# A nanobody against a Dermacoccus recombinase family protein

A glutamate sits among the valines of a β-strand surface on this target, a recombinase family protein from Dermacoccus. Nearby, helices offer a hydrophobic patch and loops carry several charged residues. All structures and binding changes here are computed predictions, not measurements.

Target sequence, possibly a single domain: MARPQVTTYGYARVSTDKQRASLDTQREALVSRGIEARHVYADVCSGAKKSRPEFDALVRAVDDGDVIVCSKIDRLGRTMFETMETVLDLAQRGVVVETDDMGVLDPHSAAGEAQINLMLAFAQFERRRLIERTNEGVARARAQGKKLGRPTKVTPSLRSAMIAAHESGMSISEIARLHGMSRDTVRRALSGSRPTP

Starting nanobody: QVQLVESGGGSVQPGESLRLSCQASGRAISDFAVAWYRQAPGKQRELVARIYNERTIQYGDSAWGRFTISRDNTRNTVYLQMTSLNVEDTAVYYCNGWTSGFFGFGGAENYWGRGTQVTVSS

This is the structural model for those sequences.
Amino acid sequence: MARPQVTTYGYARVSTDKQRASLDTQREALVSRGIEARHVYADVCSGAKKSRPEFDALVRAVDDGDVIVCSKIDRLGRTMFETMETVLDLAQRGVVVETDDMGVLDPHSAAGEAQINLMLAFAQFERRRLIERTNEGVARARAQGKKLGRPTKVTPSLRSAMIAAHESGMSISEIARLHGMSRDTVRRALSGSRPTP
Amino acid sequence: QVQLVESGGGSVQPGESLRLSCQASGRAISDFAVAWYRQAPGKQRELVARIYNERTIQYGDSAWGRFTISRDNTRNTVYLQMTSLNVEDTAVYYCNGWTSGFFGFGGAENYWGRGTQVTVSS
Repeated sequence: MARPQVTTYGYARVSTDKQRASLDTQREALVSRGIEARHVYADVCSGAKKSRPEFDALVRAVDDGDVIVCSKIDRLGRTMFETMETVLDLAQRGVVVETDDMGVLDPHSAAGEAQINLMLAFAQFERRRLIERTNEGVARARAQGKKLGRPTKVTPSLRSAMIAAHESGMSISEIARLHGMSRDTVRRALSGSRPTP
Repeated sequence: QVQLVESGGGSVQPGESLRLSCQASGRAISDFAVAWYRQAPGKQRELVARIYNERTIQYGDSAWGRFTISRDNTRNTVYLQMTSLNVEDTAVYYCNGWTSGFFGFGGAENYWGRGTQVTVSS
């Protein structure tokens, strides 16, 4: 009689090398919960470097019925929106997510399905709010340009709004539609090679 | 109030079987990810088995191949069927239940039973 065994993975993350003791503490907590040490993935995400190679590997390794455990749900993304999209992607793949702050997000339970549906609604609401804030930034930039003379196509205020929208997960196409500009114009505004001051 | 109550412990001889039960009251057992832990004298508590749903079940190394965890929603109970018991399985067995919180608001709750003694001796 076959006995199914899922793989339970752990994920740990800290923001600097100075927090390496905190990372060891996170690893120990995960192992004490029954997770094999070889299934604990960990990233150190220092300042300018945003890559999460261990997280990316973990997402590739999980399959239907597997579990990801971490201490806080915000470990699964760099922003709340990215975290929600990651959790939703994992749920659609049948992966259970367990965190100390959220408990168990089980896509196969009624409670988990309800939470996932509420997360989807919230994500849609936040996307609308971001669009509204971008529209307000465009209106303010146009008002400033009108008072001070003929504006350029992309003002500093408009560029800041586009950058904020993109950082929050809005696509270049959405930004372009919102601002009445070409995708190339938006792309240039976002990909300006100069670091922010 | 929410309670998890273990039963089915006892004394048996090596090679025998026992079935432990963890019954929930005050809340549906399906609201929980349920785990069995055990703690032998002088040892740390260790995971025996965890059930999230019928597709997602985890067994600890000591339980693999010998124990089966299952859930019966109509009886509001999680079972641990233990077979081929040996003296190293002597421990207090605890039921643990973990509920879902609401995204962004917390509210996950963790419950423990009082434990049930399993003794395997010749």

Residues are numbered sequentially along each chain, not by an antibody scheme. The nanobody's CDR2 lies across the strands beside that glutamate, Glu98, while CDR3 reaches toward the helices. Each trial applies its mutations to the working design, the best so far.

## CDR2 and the target's loops

The first trial is R55K, and the predicted call is that it does essentially nothing to binding. The binder's Arg55 forms a salt bridge with target Asp64 and a hydrogen bond to His108. Lysine keeps the bridge and still touches His108, suggesting that the hydrogen bond is dispensable.

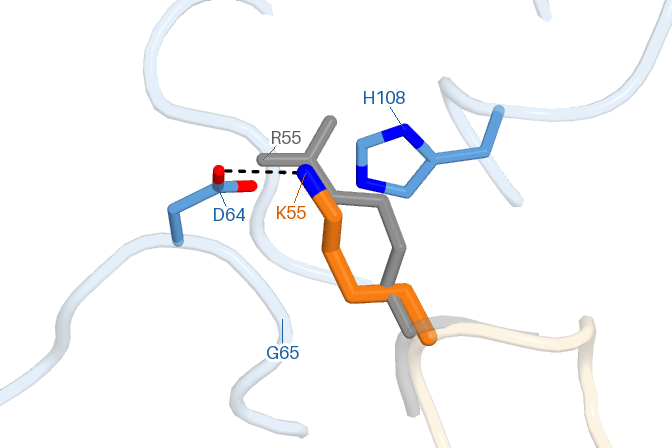
R55K beside target Asp64, Gly65 and His108, with the old side chain gray, the new one orange and target residues blue. Each close-up shows one of several predicted models, with close polar atoms joined by dashes; only those that persist from model to model count as bonds in the text.

The R50D variant seems, by prediction, to bind far less strongly than the working design. The binder's Arg50 only grazes target Arg33, yet aspartate leaves the model without a reliable pose. So slight a contact does not explain the loss; an added negative charge may be unwelcome near the target's acidic residues.

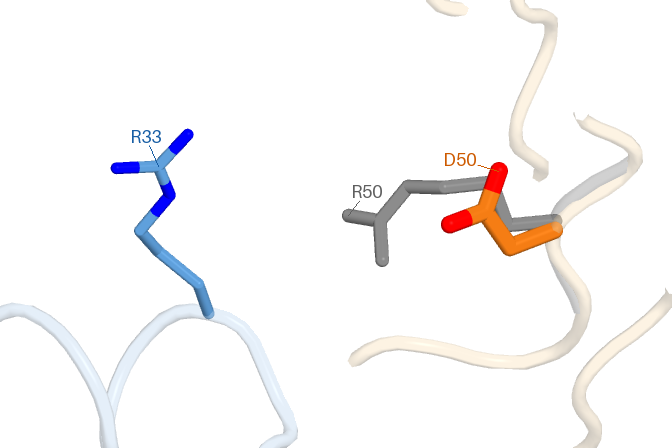
R50D laid onto the earlier pose, near target Arg33.

## CDR3 and the strand surface

F102Y+F103G is predicted to leave the binder about as able to bind. In CDR3, Phe102 gives up target Leu118 on becoming tyrosine, and removing the Phe103 ring sacrifices contacts with target Ile73, Met84, Met102 and Met119. The contacts do not explain why this costs so little.

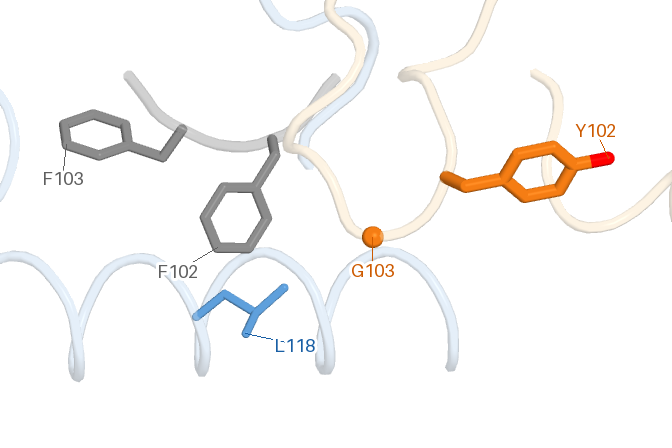
F102Y+F103G near target Leu118, with the old binder laid onto the new pose.

The Y52S mutant should, as modelled, bind far less avidly. The binder's Tyr52 covers target Val67, Val96 and Val104 and hydrogen-bonds to Glu98, matching a greasy surface with a polar spot. Serine probably lacks the bulk and reach for either job, and no dependable pose emerges.

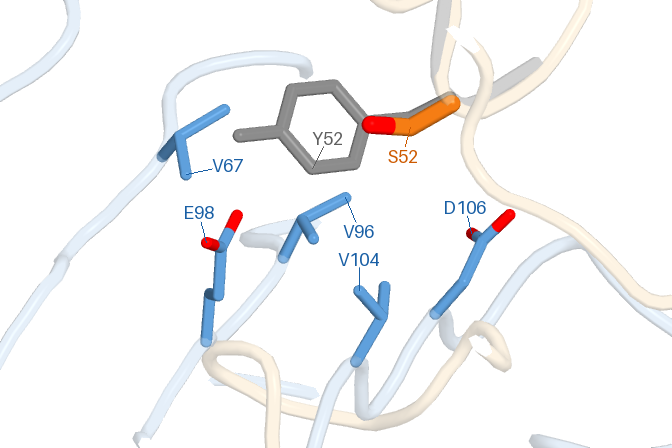
Y52S laid onto the earlier pose, with target Val67, Val96, Glu98 and Val104.

On this prediction, W98V makes binding much stronger. The binder's Trp98 touches target Asp100, Gly103 and Val104, whereas valine keeps only Val104. Meanwhile binder Phe102 leaves Leu118 for target Ile73, Met102 and Val104, partly replacing Phe103. Removing the indole may let CDR3 settle differently. This variant becomes the working design.

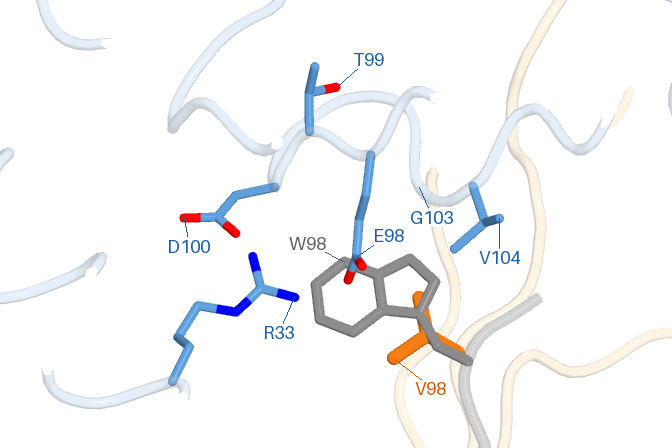
W98V with target Asp100, Gly103 and Val104.

The computed outcome of V98R+S100N is an improvement, and both mutations carry forward. Binder Arg98 trades valine's contact with target Val104 for a salt bridge to Glu98 and hydrogen bonds to the backbone of Thr99 and Asp100. Binder Asn100 keeps serine's hydrogen bond to target Gln115, loses the one to the Val104 backbone and rests against Val104 and Leu105. Binder Phe102 also reaches target Val87, Val97 and Thr99. Charge pairing plausibly helps, but neither mutation is tested alone.

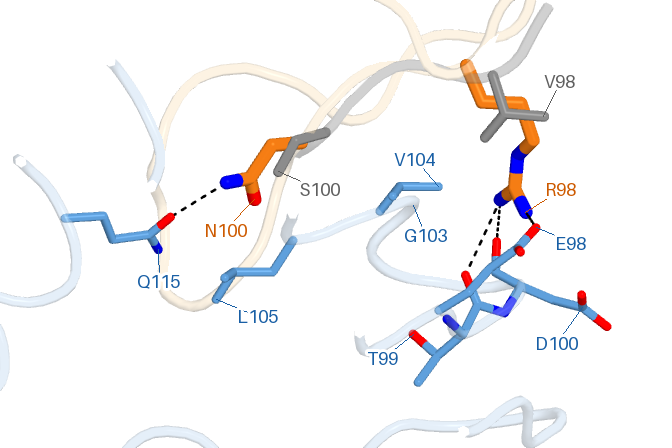
V98R+S100N with target Glu98, Thr99, Asp100, Val104, Leu105 and Gln115.

For F102Y+G107E, the predicted call is sharply reduced binding. Binder Phe102 is by now surrounded by target residues including Ile73, Val87, Val97 and Leu105, but tyrosine contacts only Gln115. Binder Glu107 brushes target Asp101, where glycine had no steady contact. A hydroxyl may suit this hydrophobic pocket poorly, a smaller concern earlier when the ring lay against Leu118. Repulsion between the acids could also contribute.

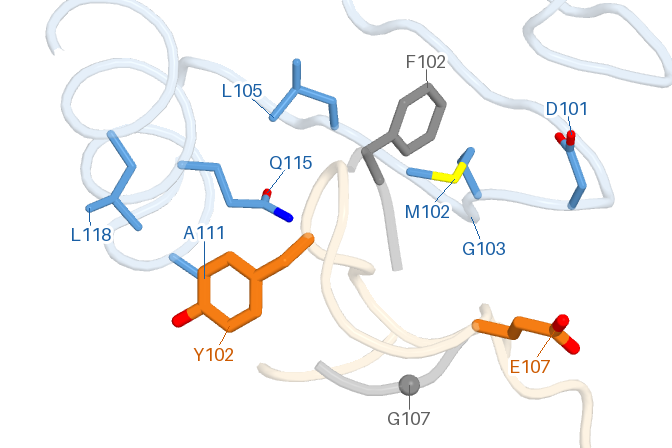
F102Y+G107E with target Asp101, Leu105 and Gln115.

## CDR2 and the neighbouring framework

R50N appears in the model to bind more strongly, and becomes the working design. Binder Arg50 now just skims target Glu98, and asparagine has no steady contact. Elsewhere, binder Leu47 gains target Arg33 and Gly34, while binder Arg98 loses its hydrogen bonds to the target backbone. The benefit looks indirect. Since the similarly sized aspartate fared badly, albeit in an earlier design, neutrality may be what matters.

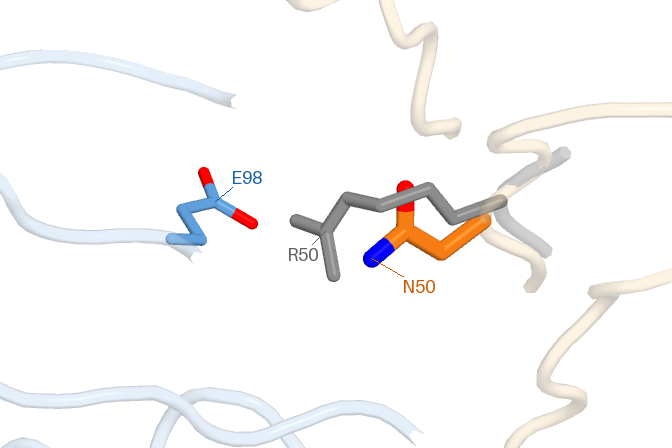
R50N near target Glu98.

R55Y+Q58Y is expected to leave the binder less able to bind. Binder Tyr55 exchanges the Asp64 salt bridge and His108 hydrogen bond for contact with target Arg3. Binder Tyr58 preserves glutamine's contacts with target Thr8 and the Gly34 backbone and adds Gln5. Farther away, binder Phe102 loses target Ile73, Val87 and Val97, so the added rings may shift the pose. Neither can be blamed alone.

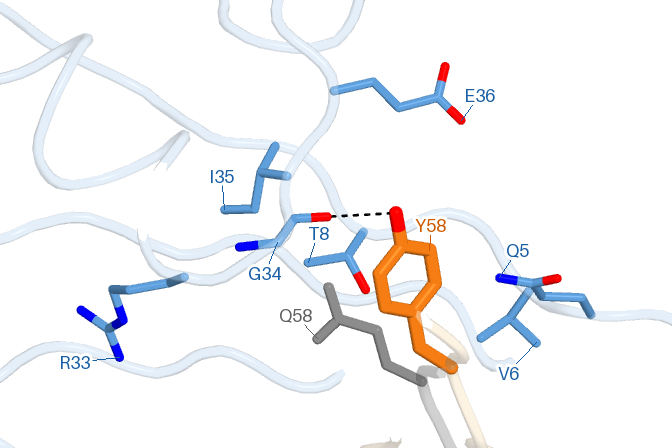
Q58Y with target Gln5, Thr8 and Gly34.

## The flanks of CDR3

The A108P mutant is predicted to bind about as the working design does. Binder Ala108 touches target Met102, and proline adds Asp101 and Gly103. Binder Phe102 loses target Ile73 and Val87, however, so gains and losses may cancel.

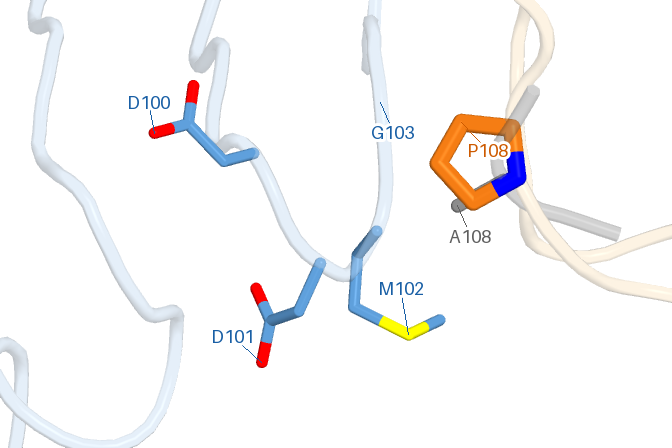
A108P against target Asp101, Met102 and Gly103.

By this calculation, A108Q makes binding weaker. Glutamine extends the binder's contact from target Met102 to the whole stretch from Asp100 to Gly103. Yet the hydrogen bonds from binder Asn100 to target Gln115 and from binder Gly101 to the target Met102 backbone disappear. The longer side chain may nudge CDR3 out of register.

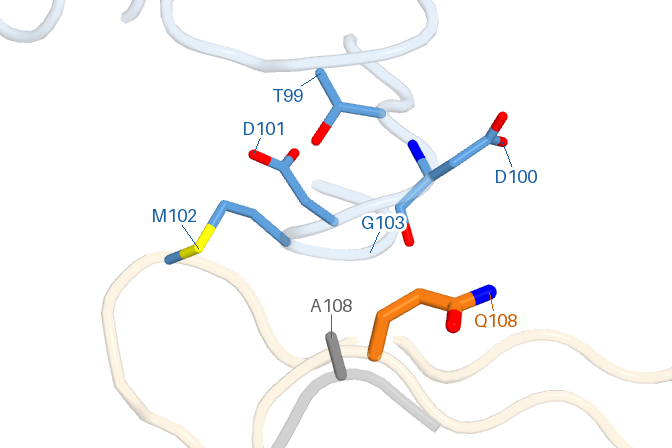
A108Q along target Asp100, Asp101, Met102 and Gly103.

The predicted outcome of F105W is no real change. At this binder position, both rings lie against target Gln115 and Leu118. The larger ring finds no new partner, suggesting that phenylalanine already covers the useful surface.

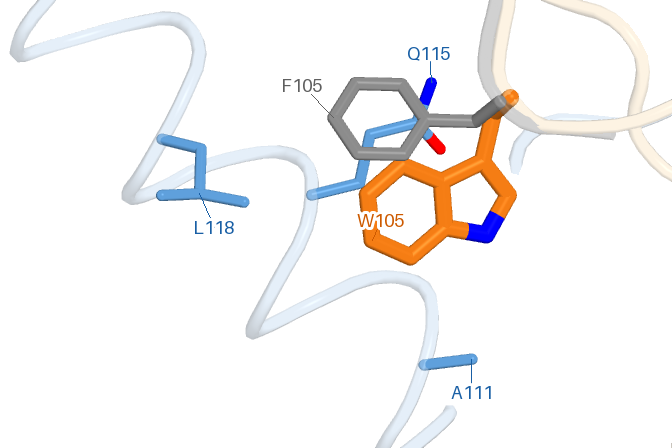
F105W against target Gln115 and Leu118.

## Contacts across CDR2 and CDR3

With R55N, the predicted call is again little change in binding. The binder gives up its links to target Asp64 and His108, and asparagine hydrogen-bonds to target Arg3 instead. The salt bridge thus seems replaceable, and its loss alone is unlikely to explain R55Y+Q58Y.

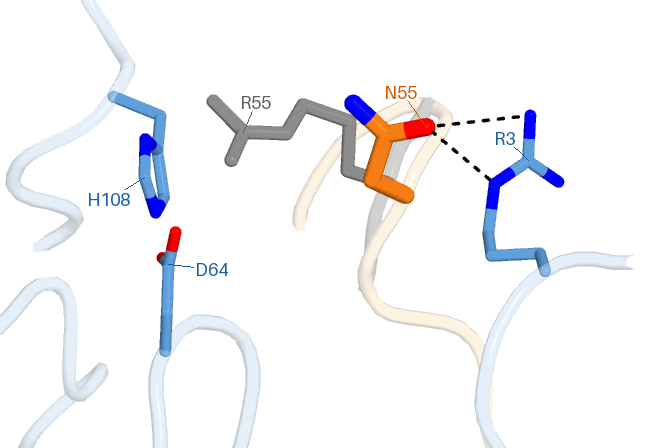
R55N with target Arg3, Asp64 and His108.

The G101I variant seems, as computed, to bind less strongly. Binder Gly101 makes a backbone-to-backbone hydrogen bond with target Met102, whereas isoleucine pairs with Val104. Binder Asn100 loses its bond to target Gln115, and binder Phe102 loses Val87 and Val97. Glycine probably permits a loop shape that a branched residue cannot easily adopt.

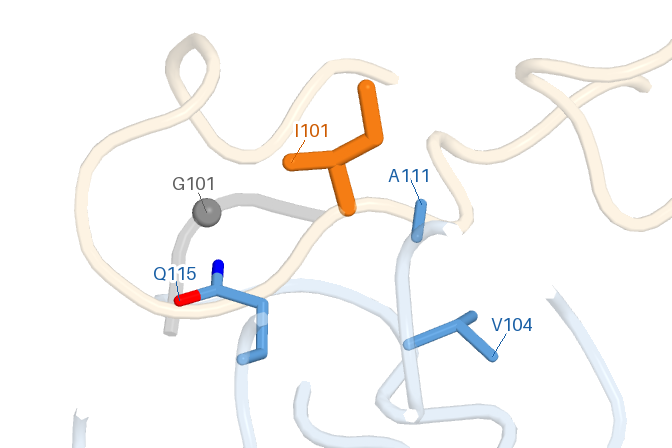
G101I near target Val104 and Gln115, with the old binder laid onto the new pose.

Y52R is predicted to leave the binder far less able to bind, with no trustworthy pose. Arginine could in principle pair with target Glu98, but lacks the binder tyrosine's aromatic face for Val67, Val96 and Val104. As serine fares similarly, the ring is probably important.

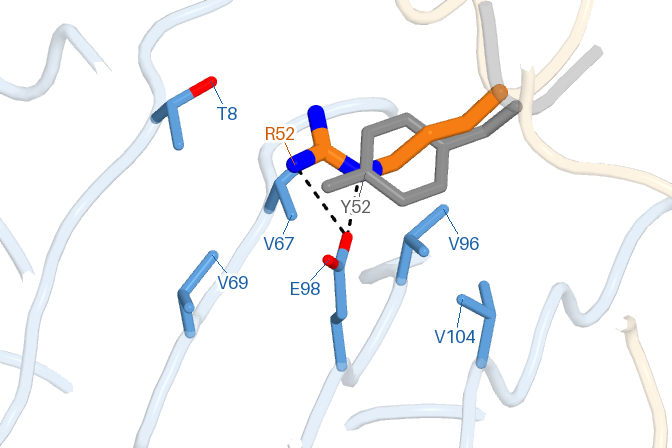
Y52R laid onto the earlier pose, with target Val67, Val96, Glu98 and Val104.

## What the target wants

The best design carries R50N+W98R+S100N and is predicted to bind far better than the start, with a confidently modelled interface.

Final sequence: QVQLVESGGGSVQPGESLRLSCQASGRAISDFAVAWYRQAPGKQRELVANIYNERTIQYGDSAWGRFTISRDNTRNTVYLQMTSLNVEDTAVYYCNGRTNGFFGFGGAENYWGRGTQVTVSS

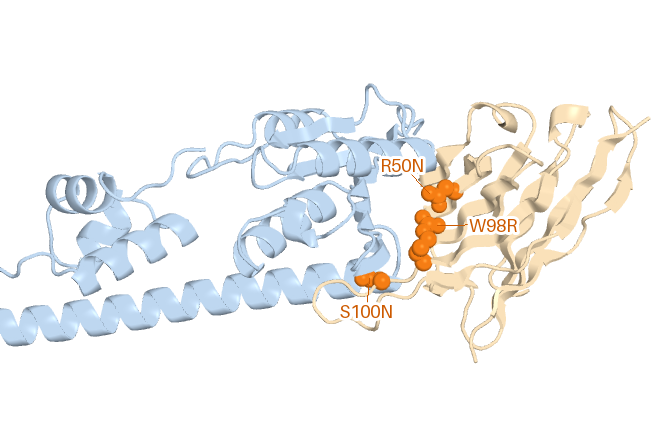
The final complex, with the target pale blue, the binder pale orange and side chains that differ from the start as orange spheres.

The predictions favor a binder with Tyr52 over the target's valines and Glu98, and Phe102 in the pocket lined by target Ile73, Val87 and Val97. Glycine at binder position 101 appears to help seat that ring. At binder position 98, valine is preferred to tryptophan, and arginine, together with Asn100, does better still, the pair engaging target Glu98 and Gln115. Binder position 50 favors small, neutral asparagine.

There is more freedom elsewhere on the binder: position 55 accepts arginine, lysine or asparagine, 105 takes phenylalanine or tryptophan, and 108 takes alanine or proline. Phe103 covers the helical patch, though its necessity is unproven. The predictions disfavor aspartate at 50, serine or arginine at 52, isoleucine at 101, glutamine at 108, and the combinations F102Y+G107E and R55Y+Q58Y.